Biochemist: The target is the IS66 family insertion sequence element accessory protein TnpB, from a Polyangiaceae bacterium: MLDLFIPRQINKVLIYPKPISMRWGTTRLRSFCADTLGVEPQPDMAFLFTNKKQDTLLLYLVSEDGDQTLMKKLDRGAFMVPTAQPDGPPFVSVRRSALSKLFR

The starting binder is a nanobody: QVQLQESGGGLVQAGGSLRLSCAASRSISSFKSMNWYRQPPGMQRELVATIRYSGSTTYADSVKGRFTISRDRARNTVYLQMNSLKPEDTGVYYCNAKGWFEPDSRGSGYWGQGTQVTVSS

The predicted pose of the binder on its target:
């Protein structure tokens, strides 16, 4: 079961189904969300990214006083990335309750 | 914040053609849809054409076969090619972009300021 801290105000979790660099900072993550995902980051949103091995998770959050990233490296297993719909957005929107099931 | 800037409107004789452009301040590839609306004199704003994220398009019956919506991702621009123009096509034409969490309603999304198209007989 994946144990990932997500603040209580988050009601949308947006998962990008392709790998990104885990070295991206908040400036690049913000522009990627806006320009590539087409989603202006809002305080009720969390963006979840992973690397090619899917053993490292990067959570991107915004708040009124700034941006945050939280990184989690799995000791074993892998984050299971959901499949995006071909005709839909370039991300998968999930409820926070579904996150614990995205681990094997 | 998304800014949309229309251009290409003007006065044209019936049977003529115009191409409208809409330049966006953000990547147009990431919107759910890009749309053209028009507001004829004294009437409500009506949907004219839509291009979706997938590239699929739809048109109002009144313009089908005469108008073509298209996009240029490299220039971040959406176009409306209007052929065989009629006086009934006169109105203010608005570019509209809808994000993934926007409803499909007429009042939603991001709007340009509009460009006037006048078709004289």
């Amino acid at each position: 079961m994946l144990d990932l801290f997500i603040p209580r105000q988050i009601n949308k979790v947006l998962i990008y189904p392709k790998p990104i660099s885990m070295r991206w900072g908040t400036t690049r993550l913000r522009s990627f969300c806006a320009d590539t995902l087409g989603v202006e980051p809002q305080p009720d949103m969390a963006f979840l990214f992973t690397n090619k091995k899917q053993d490292t998770l990067l959570l991107y959050l915004v708040s009124e006083d700034g941006d945050q990233t939280l990184m989690k490296k799995l000791d074993r297993g892998a984050f299971m990335v959901p499949t995006a719909q071909p005709d839909g957005p370039p991300f998968v929107s999930v409820r926070r309750s579904a996150l614990s099931k995205l681990f094997r | 914040q998304v800014q949309l800037q229309e251009s290409g409107g003007g006065l044209v004789q019936a049977g003529g053609s115009l191409r409208l452009s809409c330049a966006a301040s953000r990547s147009i590839s990431s919107f759910k849809s890009m749309n053209w609306y028009r507001q004829p004199p004294g009437m409500q704003r009506e949907l004219v054409a839509t291009i979706r994220y997938s590239g699929s398009t739809t048109y109002a019956d009144s313009v089908k076969g005469r108008f073509t919506i298209s996009r240029d991702r490299a220039r971040n621009t959406v176009y409306l090619q209007m052929n065989s123009l009629k006086p009934e096509d006169t109105g203010v034409y608005y570019c509209n972009a809808k994000g993934w969490f926007e409803p499909d309603s007429r009042g939603s999304g991001y709007w340009g300021q509009g460009t006037q198209v006048t078709v004289s007989s």

How does it sit?

Structural biologist: It has no well-defined position on the target, so no contacts can be assigned yet. Every structure and binding outcome here is a computational prediction, not a measurement. Residues are numbered sequentially along each chain, without an antibody scheme, and each mutant is compared with the parent, the best design so far.

Biochemist: What does Phe101Leu do, in the binder's CDR3?

Structural biologist: The modelled interaction stays about the same. The smaller hydrophobic side chain leaves the placement uncertain, and we keep the parent.

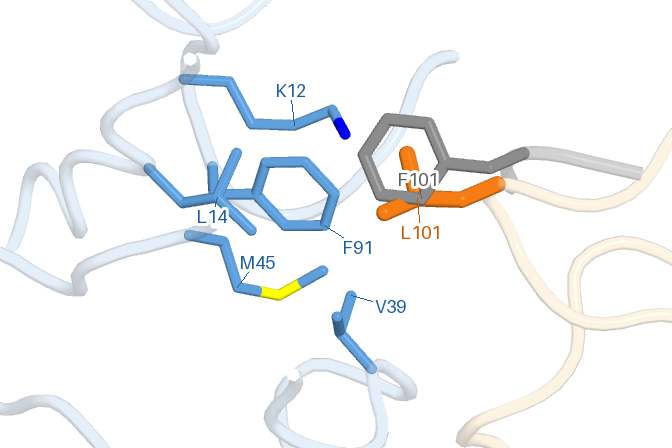
Phe101Leu near target Lys12, Leu14, Val39, Met45 and Phe91, with the old side chain gray, the new one orange and target residues blue. Only one of the repeated predictions is pictured each time, with dashes for its possible hydrogen bonds; only those that persist from model to model count as bonds in the text.

Biochemist: And Trp100Phe with Phe101Tyr, both in CDR3?

Structural biologist: The pair is predicted to destabilize the complex. One ring system shrinks and the other gains a hydroxyl, but without a reliable pose neither can be blamed.

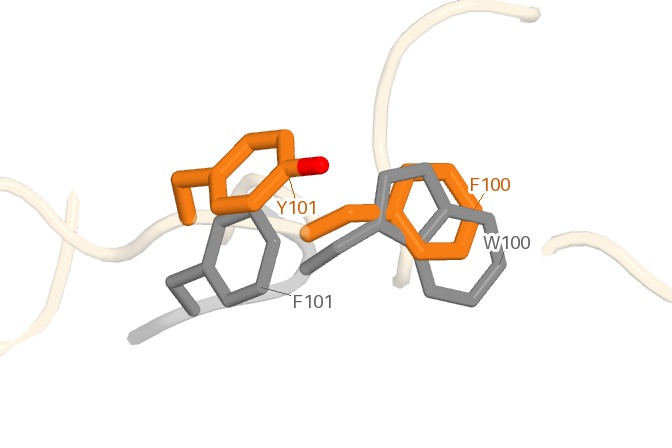
Trp100Phe and Phe101Tyr, with the old binder overlaid on the new pose and no target residue within drawing range.

Biochemist: What about Tyr53Glu, in CDR2?

Structural biologist: The modelled interaction gets weaker. An acid replaces an aromatic ring, and the binder still has no settled contacts to explain the loss.

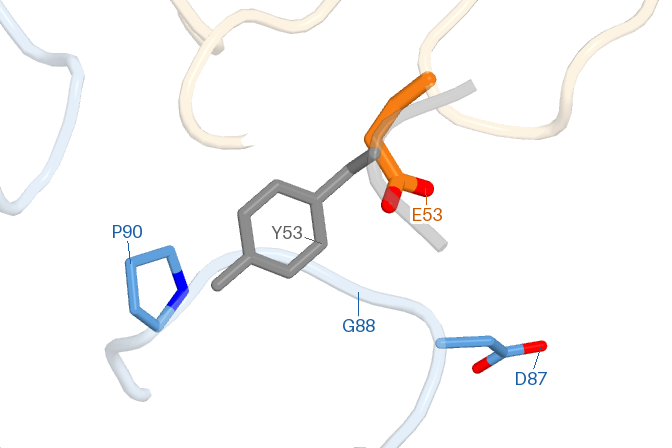
Tyr53Glu near target Asp87, Gly88 and Pro90.

Biochemist: Suppose Tyr53Asp comes with Trp100Phe?

Structural biologist: That is predicted to destabilize the complex too. The placement stays uncertain, and the two effects cannot be separated.

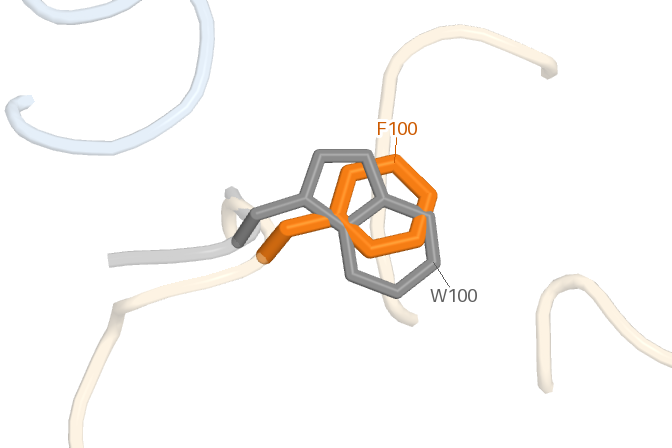
Trp100Phe, with the old binder overlaid on the new pose and no target residue near enough to show.

Biochemist: How do Gly99Pro and Ser105Thr fare in CDR3?

Structural biologist: They weaken the modelled interaction. Both restrict the loop's backbone, although no dependable pose shows whether that is the cause.

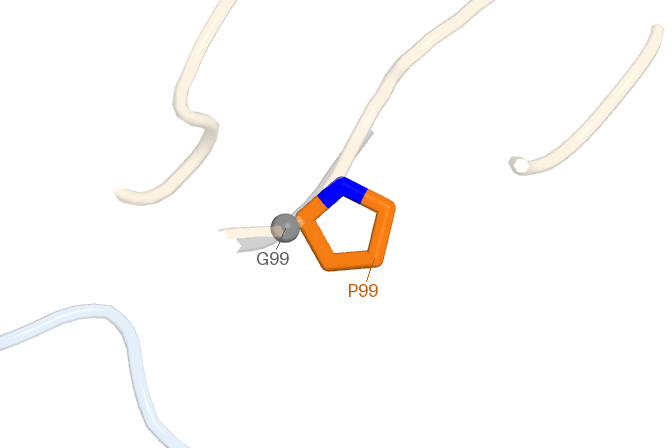
Gly99Pro, with no target residue close enough to draw.

Biochemist: And Trp100Phe alone?

Structural biologist: It is predicted to destabilize the complex. This isolates a preference for tryptophan, perhaps for its larger surface, though the binder's position remains unresolved.

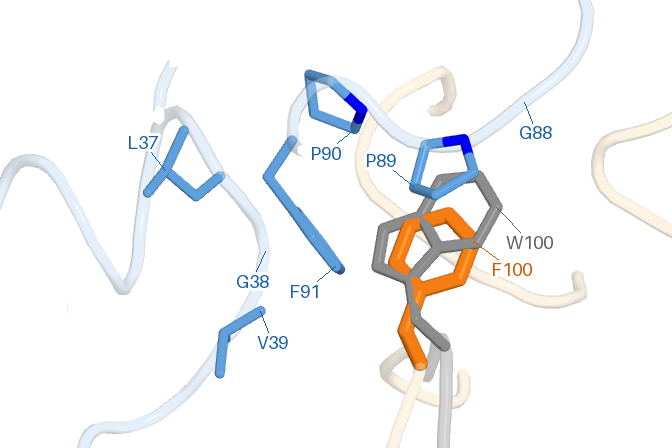
Trp100Phe beside target Leu37 to Val39 and Gly88 to Phe91.

Biochemist: What happens with Tyr53Thr and Phe101Val?

Structural biologist: The modelled interaction gets weaker. Two rings give way to small branched side chains, with no trustworthy contacts to say which matters.

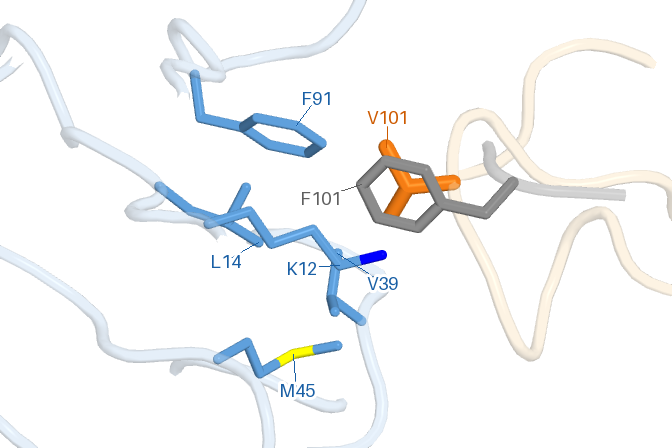
Phe101Val near target Lys12, Leu14, Val39, Met45 and Phe91.

Biochemist: And Ser27Met in CDR1 with Tyr53Asp?

Structural biologist: Together they are predicted to destabilize the complex, again without a defined pose. Each mutant with an acid at 53 has lost ground, though only glutamate appears alone.

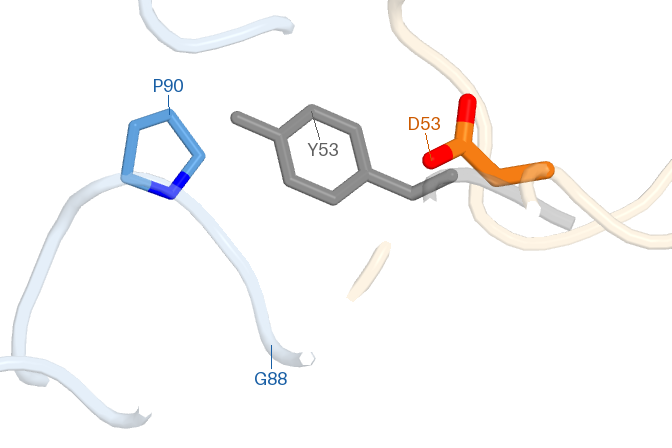
Tyr53Asp near target Gly88 and Pro90.

Biochemist: What about Tyr53His with Gly99Lys?

Structural biologist: Neither old residue has an assignable contact. The modelled interaction gets stronger, and this mutant becomes the parent. The binder now takes a definite position, with His53 against target Gly88. Lys99 lies against target Gly38 and Glu40, forming a salt bridge with the latter. That charge pair plausibly anchors CDR3, but the histidine may contribute too.

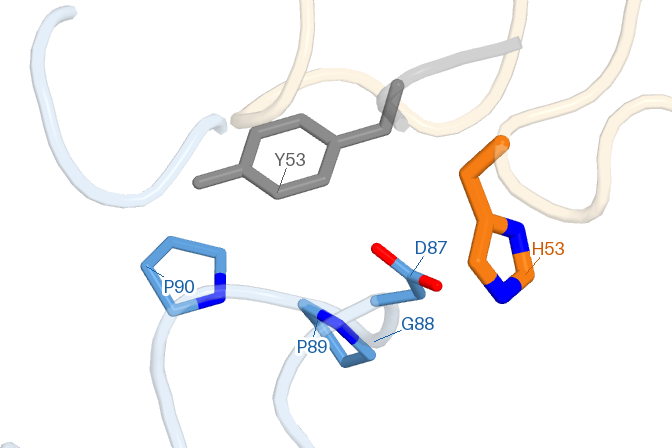
Tyr53His beside target Asp87, Gly88, Pro89 and Pro90.

Biochemist: From that parent, what do Phe101Asp and Arg106Thr do in CDR3?

Structural biologist: Phe101 nestles among target Lys12, Leu14, Val39, Met45 and Phe91, while Arg106 has no consistent contact. The swaps are predicted to destabilize the complex severely, and the defined pose disappears. The likelier cause is the aspartate, since burying a charge in a largely hydrophobic patch is costly.

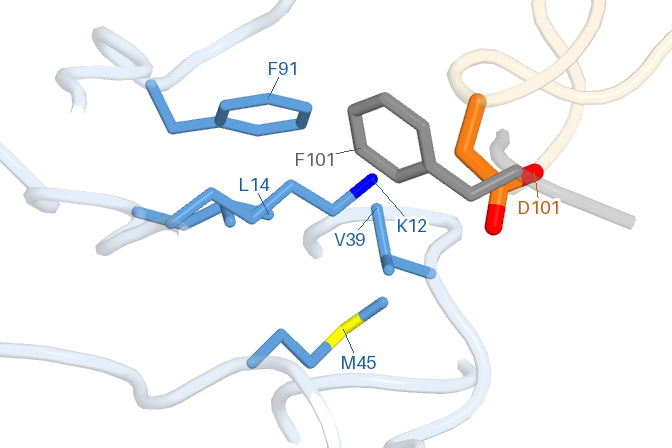
Phe101Asp near target Lys12, Leu14, Val39, Met45 and Phe91.

Biochemist: And Phe101Gly with Arg106Ile?

Structural biologist: The same ring is replaced, along with the same uninvolved arginine. The modelled interaction gets much weaker, and the placement is again uncertain. Glycine adds no charge, so simply leaving that patch uncovered may be enough, although the swap at 106 is not separated out.

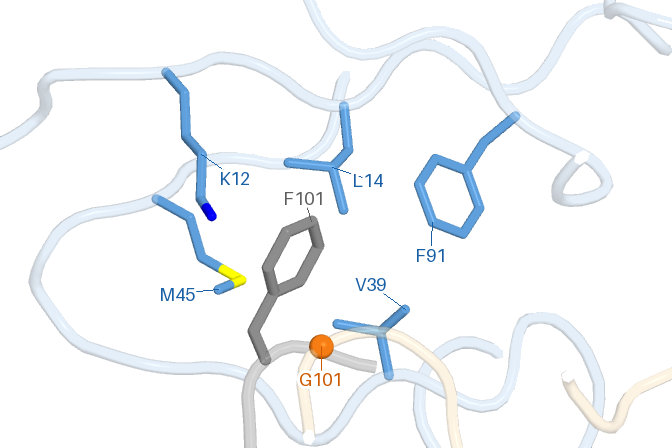
Phe101Gly near target Lys12, Leu14, Val39, Met45 and Phe91.

Biochemist: What of Arg26Ile in CDR1 with Glu102Gln in CDR3?

Structural biologist: Arg26 rests on Asp35 in a target helix, and Glu102 has no lasting partner. The pair is predicted to stabilize the complex and is carried forward. Ile26 still rests on Asp35, and Gln102 just grazes target Glu40. Binder Ser30 gains a hydrogen bond to the Asp35 backbone and contact with target Thr36, while binder Ser54 reaches target Asp87. Binder Gln1 loses its backbone hydrogen bond to Asp35, His53 leaves Gly88, and Trp100 leaves Val39. Removing a negative charge near Glu40 may help, as may the resettling of CDR1, but neither swap can claim the gain alone.

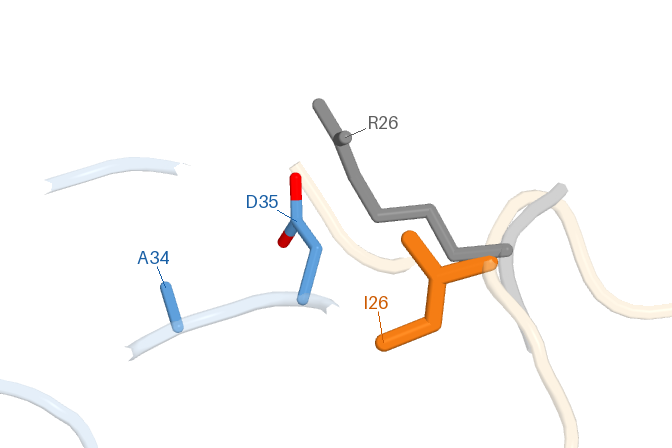
Arg26Ile near target Ala34 and Asp35, with the old binder overlaid on the new pose.

Biochemist: How about Lys99Ser with Phe101Tyr?

Structural biologist: In this parent, Lys99 hydrogen-bonds to the backbone of target Ala34, besides touching Gly38 and pairing with Glu40. Phe101 covers its patch and makes backbone hydrogen bonds with Gly38 and Glu40. A large destabilization is predicted, with no reliable pose left. Serine cannot form the salt bridge, and tyrosine brings a hydroxyl to mostly nonpolar surroundings, so either could be responsible.

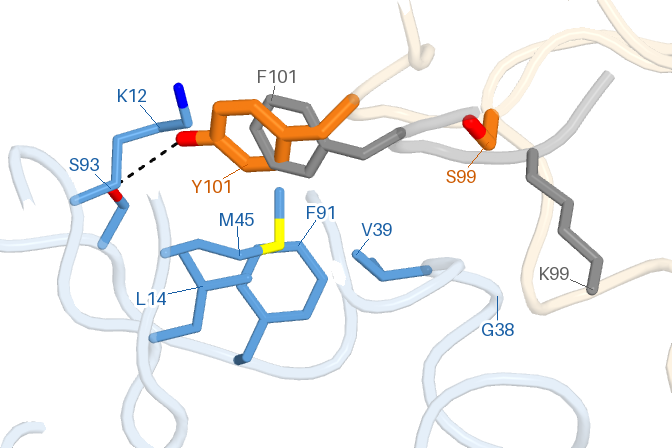
Phe101Tyr and Lys99Ser near target Lys12, Leu14, Gly38, Val39, Met45 and Phe91.

Biochemist: And Arg106Pro by itself?

Structural biologist: Arg106 still has no steady partner on the target. With proline the modelled interaction gets stronger, making this the new parent. Pro106 has no steady partner either. Binder Trp100 regains target Val39 and loses Pro90, while Phe101 gives up both backbone hydrogen bonds. Those shifts do not clearly explain the gain, though proline may stiffen CDR3 in a useful shape.

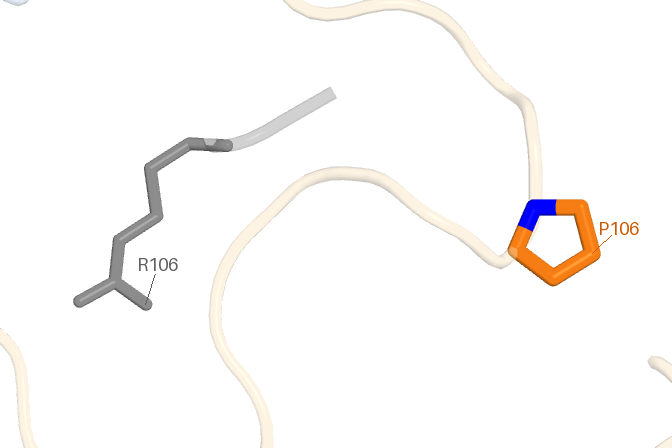
Arg106Pro, with the old binder overlaid on the new pose and no target residue within drawing range.

Biochemist: What do Lys99Leu and Trp100Phe do?

Structural biologist: Lys99 holds Ala34, Gly38 and Glu40 as before. Trp100 makes a backbone hydrogen bond with target Gly38 and lies across Gly38, Val39, Gly88, Pro89 and Phe91. The pair is predicted to destabilize the complex greatly, and the binder loses its defined position. Leucine offers neither charge nor side-chain hydrogen bonding, and phenylalanine is already unfavorable alone in the starting design, so both probably contribute.

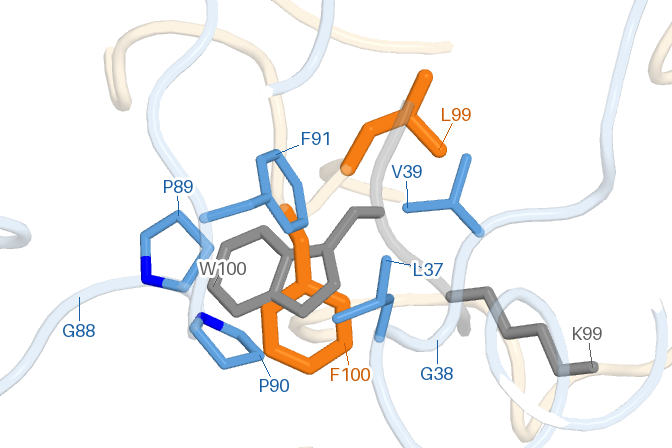
Trp100Phe and Lys99Leu near target Leu37 to Val39 and Gly88 to Phe91.

Biochemist: And Ser54Thr in CDR2 with Trp100Tyr?

Structural biologist: Ser54 touches target Asp87, and Trp100 spans the two target loops just described. The modelled interaction becomes far weaker, although the pose survives. Thr54 still touches Asp87. Tyr100 keeps the backbone bond and most neighbors, trading Gly88 for Pro90, while contact with Asp35 passes from binder Ile26 to Ser30. Such modest changes hardly explain so large a loss. A single ring may fill the site less well than tryptophan, but threonine could share the blame.

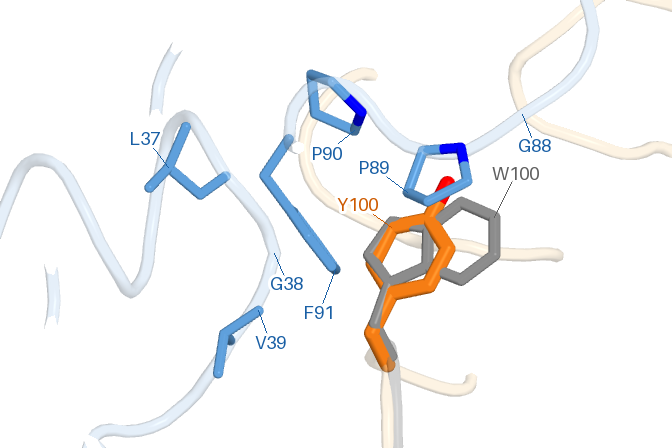
Trp100Tyr beside target Leu37 to Val39 and Gly88 to Phe91.

Biochemist: Which design comes out best overall?

Structural biologist: The one carrying Arg26Ile, Tyr53His, Gly99Lys, Glu102Gln and Arg106Pro. It has a confidently modelled interface and is predicted to form a far more stable complex than the starting design: QVQLQESGGGLVQAGGSLRLSCAASISISSFKSMNWYRQPPGMQRELVATIRHSGSTTYADSVKGRFTISRDRARNTVYLQMNSLKPEDTGVYYCNAKKWFQPDSPGSGYWGQGTQVTVSS

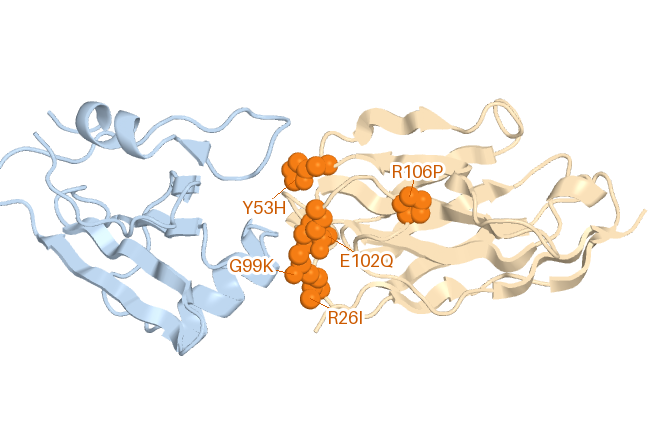
The whole final complex, with the target pale blue, the binder pale orange and side chains that differ from the start as orange spheres.

Biochemist: So what does this target want from a binder?

Structural biologist: The predictions favor an interface centered on three consecutive CDR3 residues. Lysine at 99 pairs with target Glu40 and hydrogen-bonds to the Ala34 backbone. Tryptophan at 100 spans the loops around Gly38 and Pro89, and phenylalanine at 101 covers the hydrophobic patch of Leu14, Val39, Met45 and Phe91. Around them, binder Tyr110 hydrogen-bonds to Glu40, Ile26 and Ser30 meet the helix at Asp35 and Thr36, and Ser54 touches Asp87. Proline is favored at 106, apparently for an indirect effect.

The predictions argue against smaller rings at 100 and, in the starting design, acids at 53. They also disfavor losing the lysine at 99 or putting a charged, tiny or hydroxyl-bearing residue at 101, although those lessons come from paired swaps.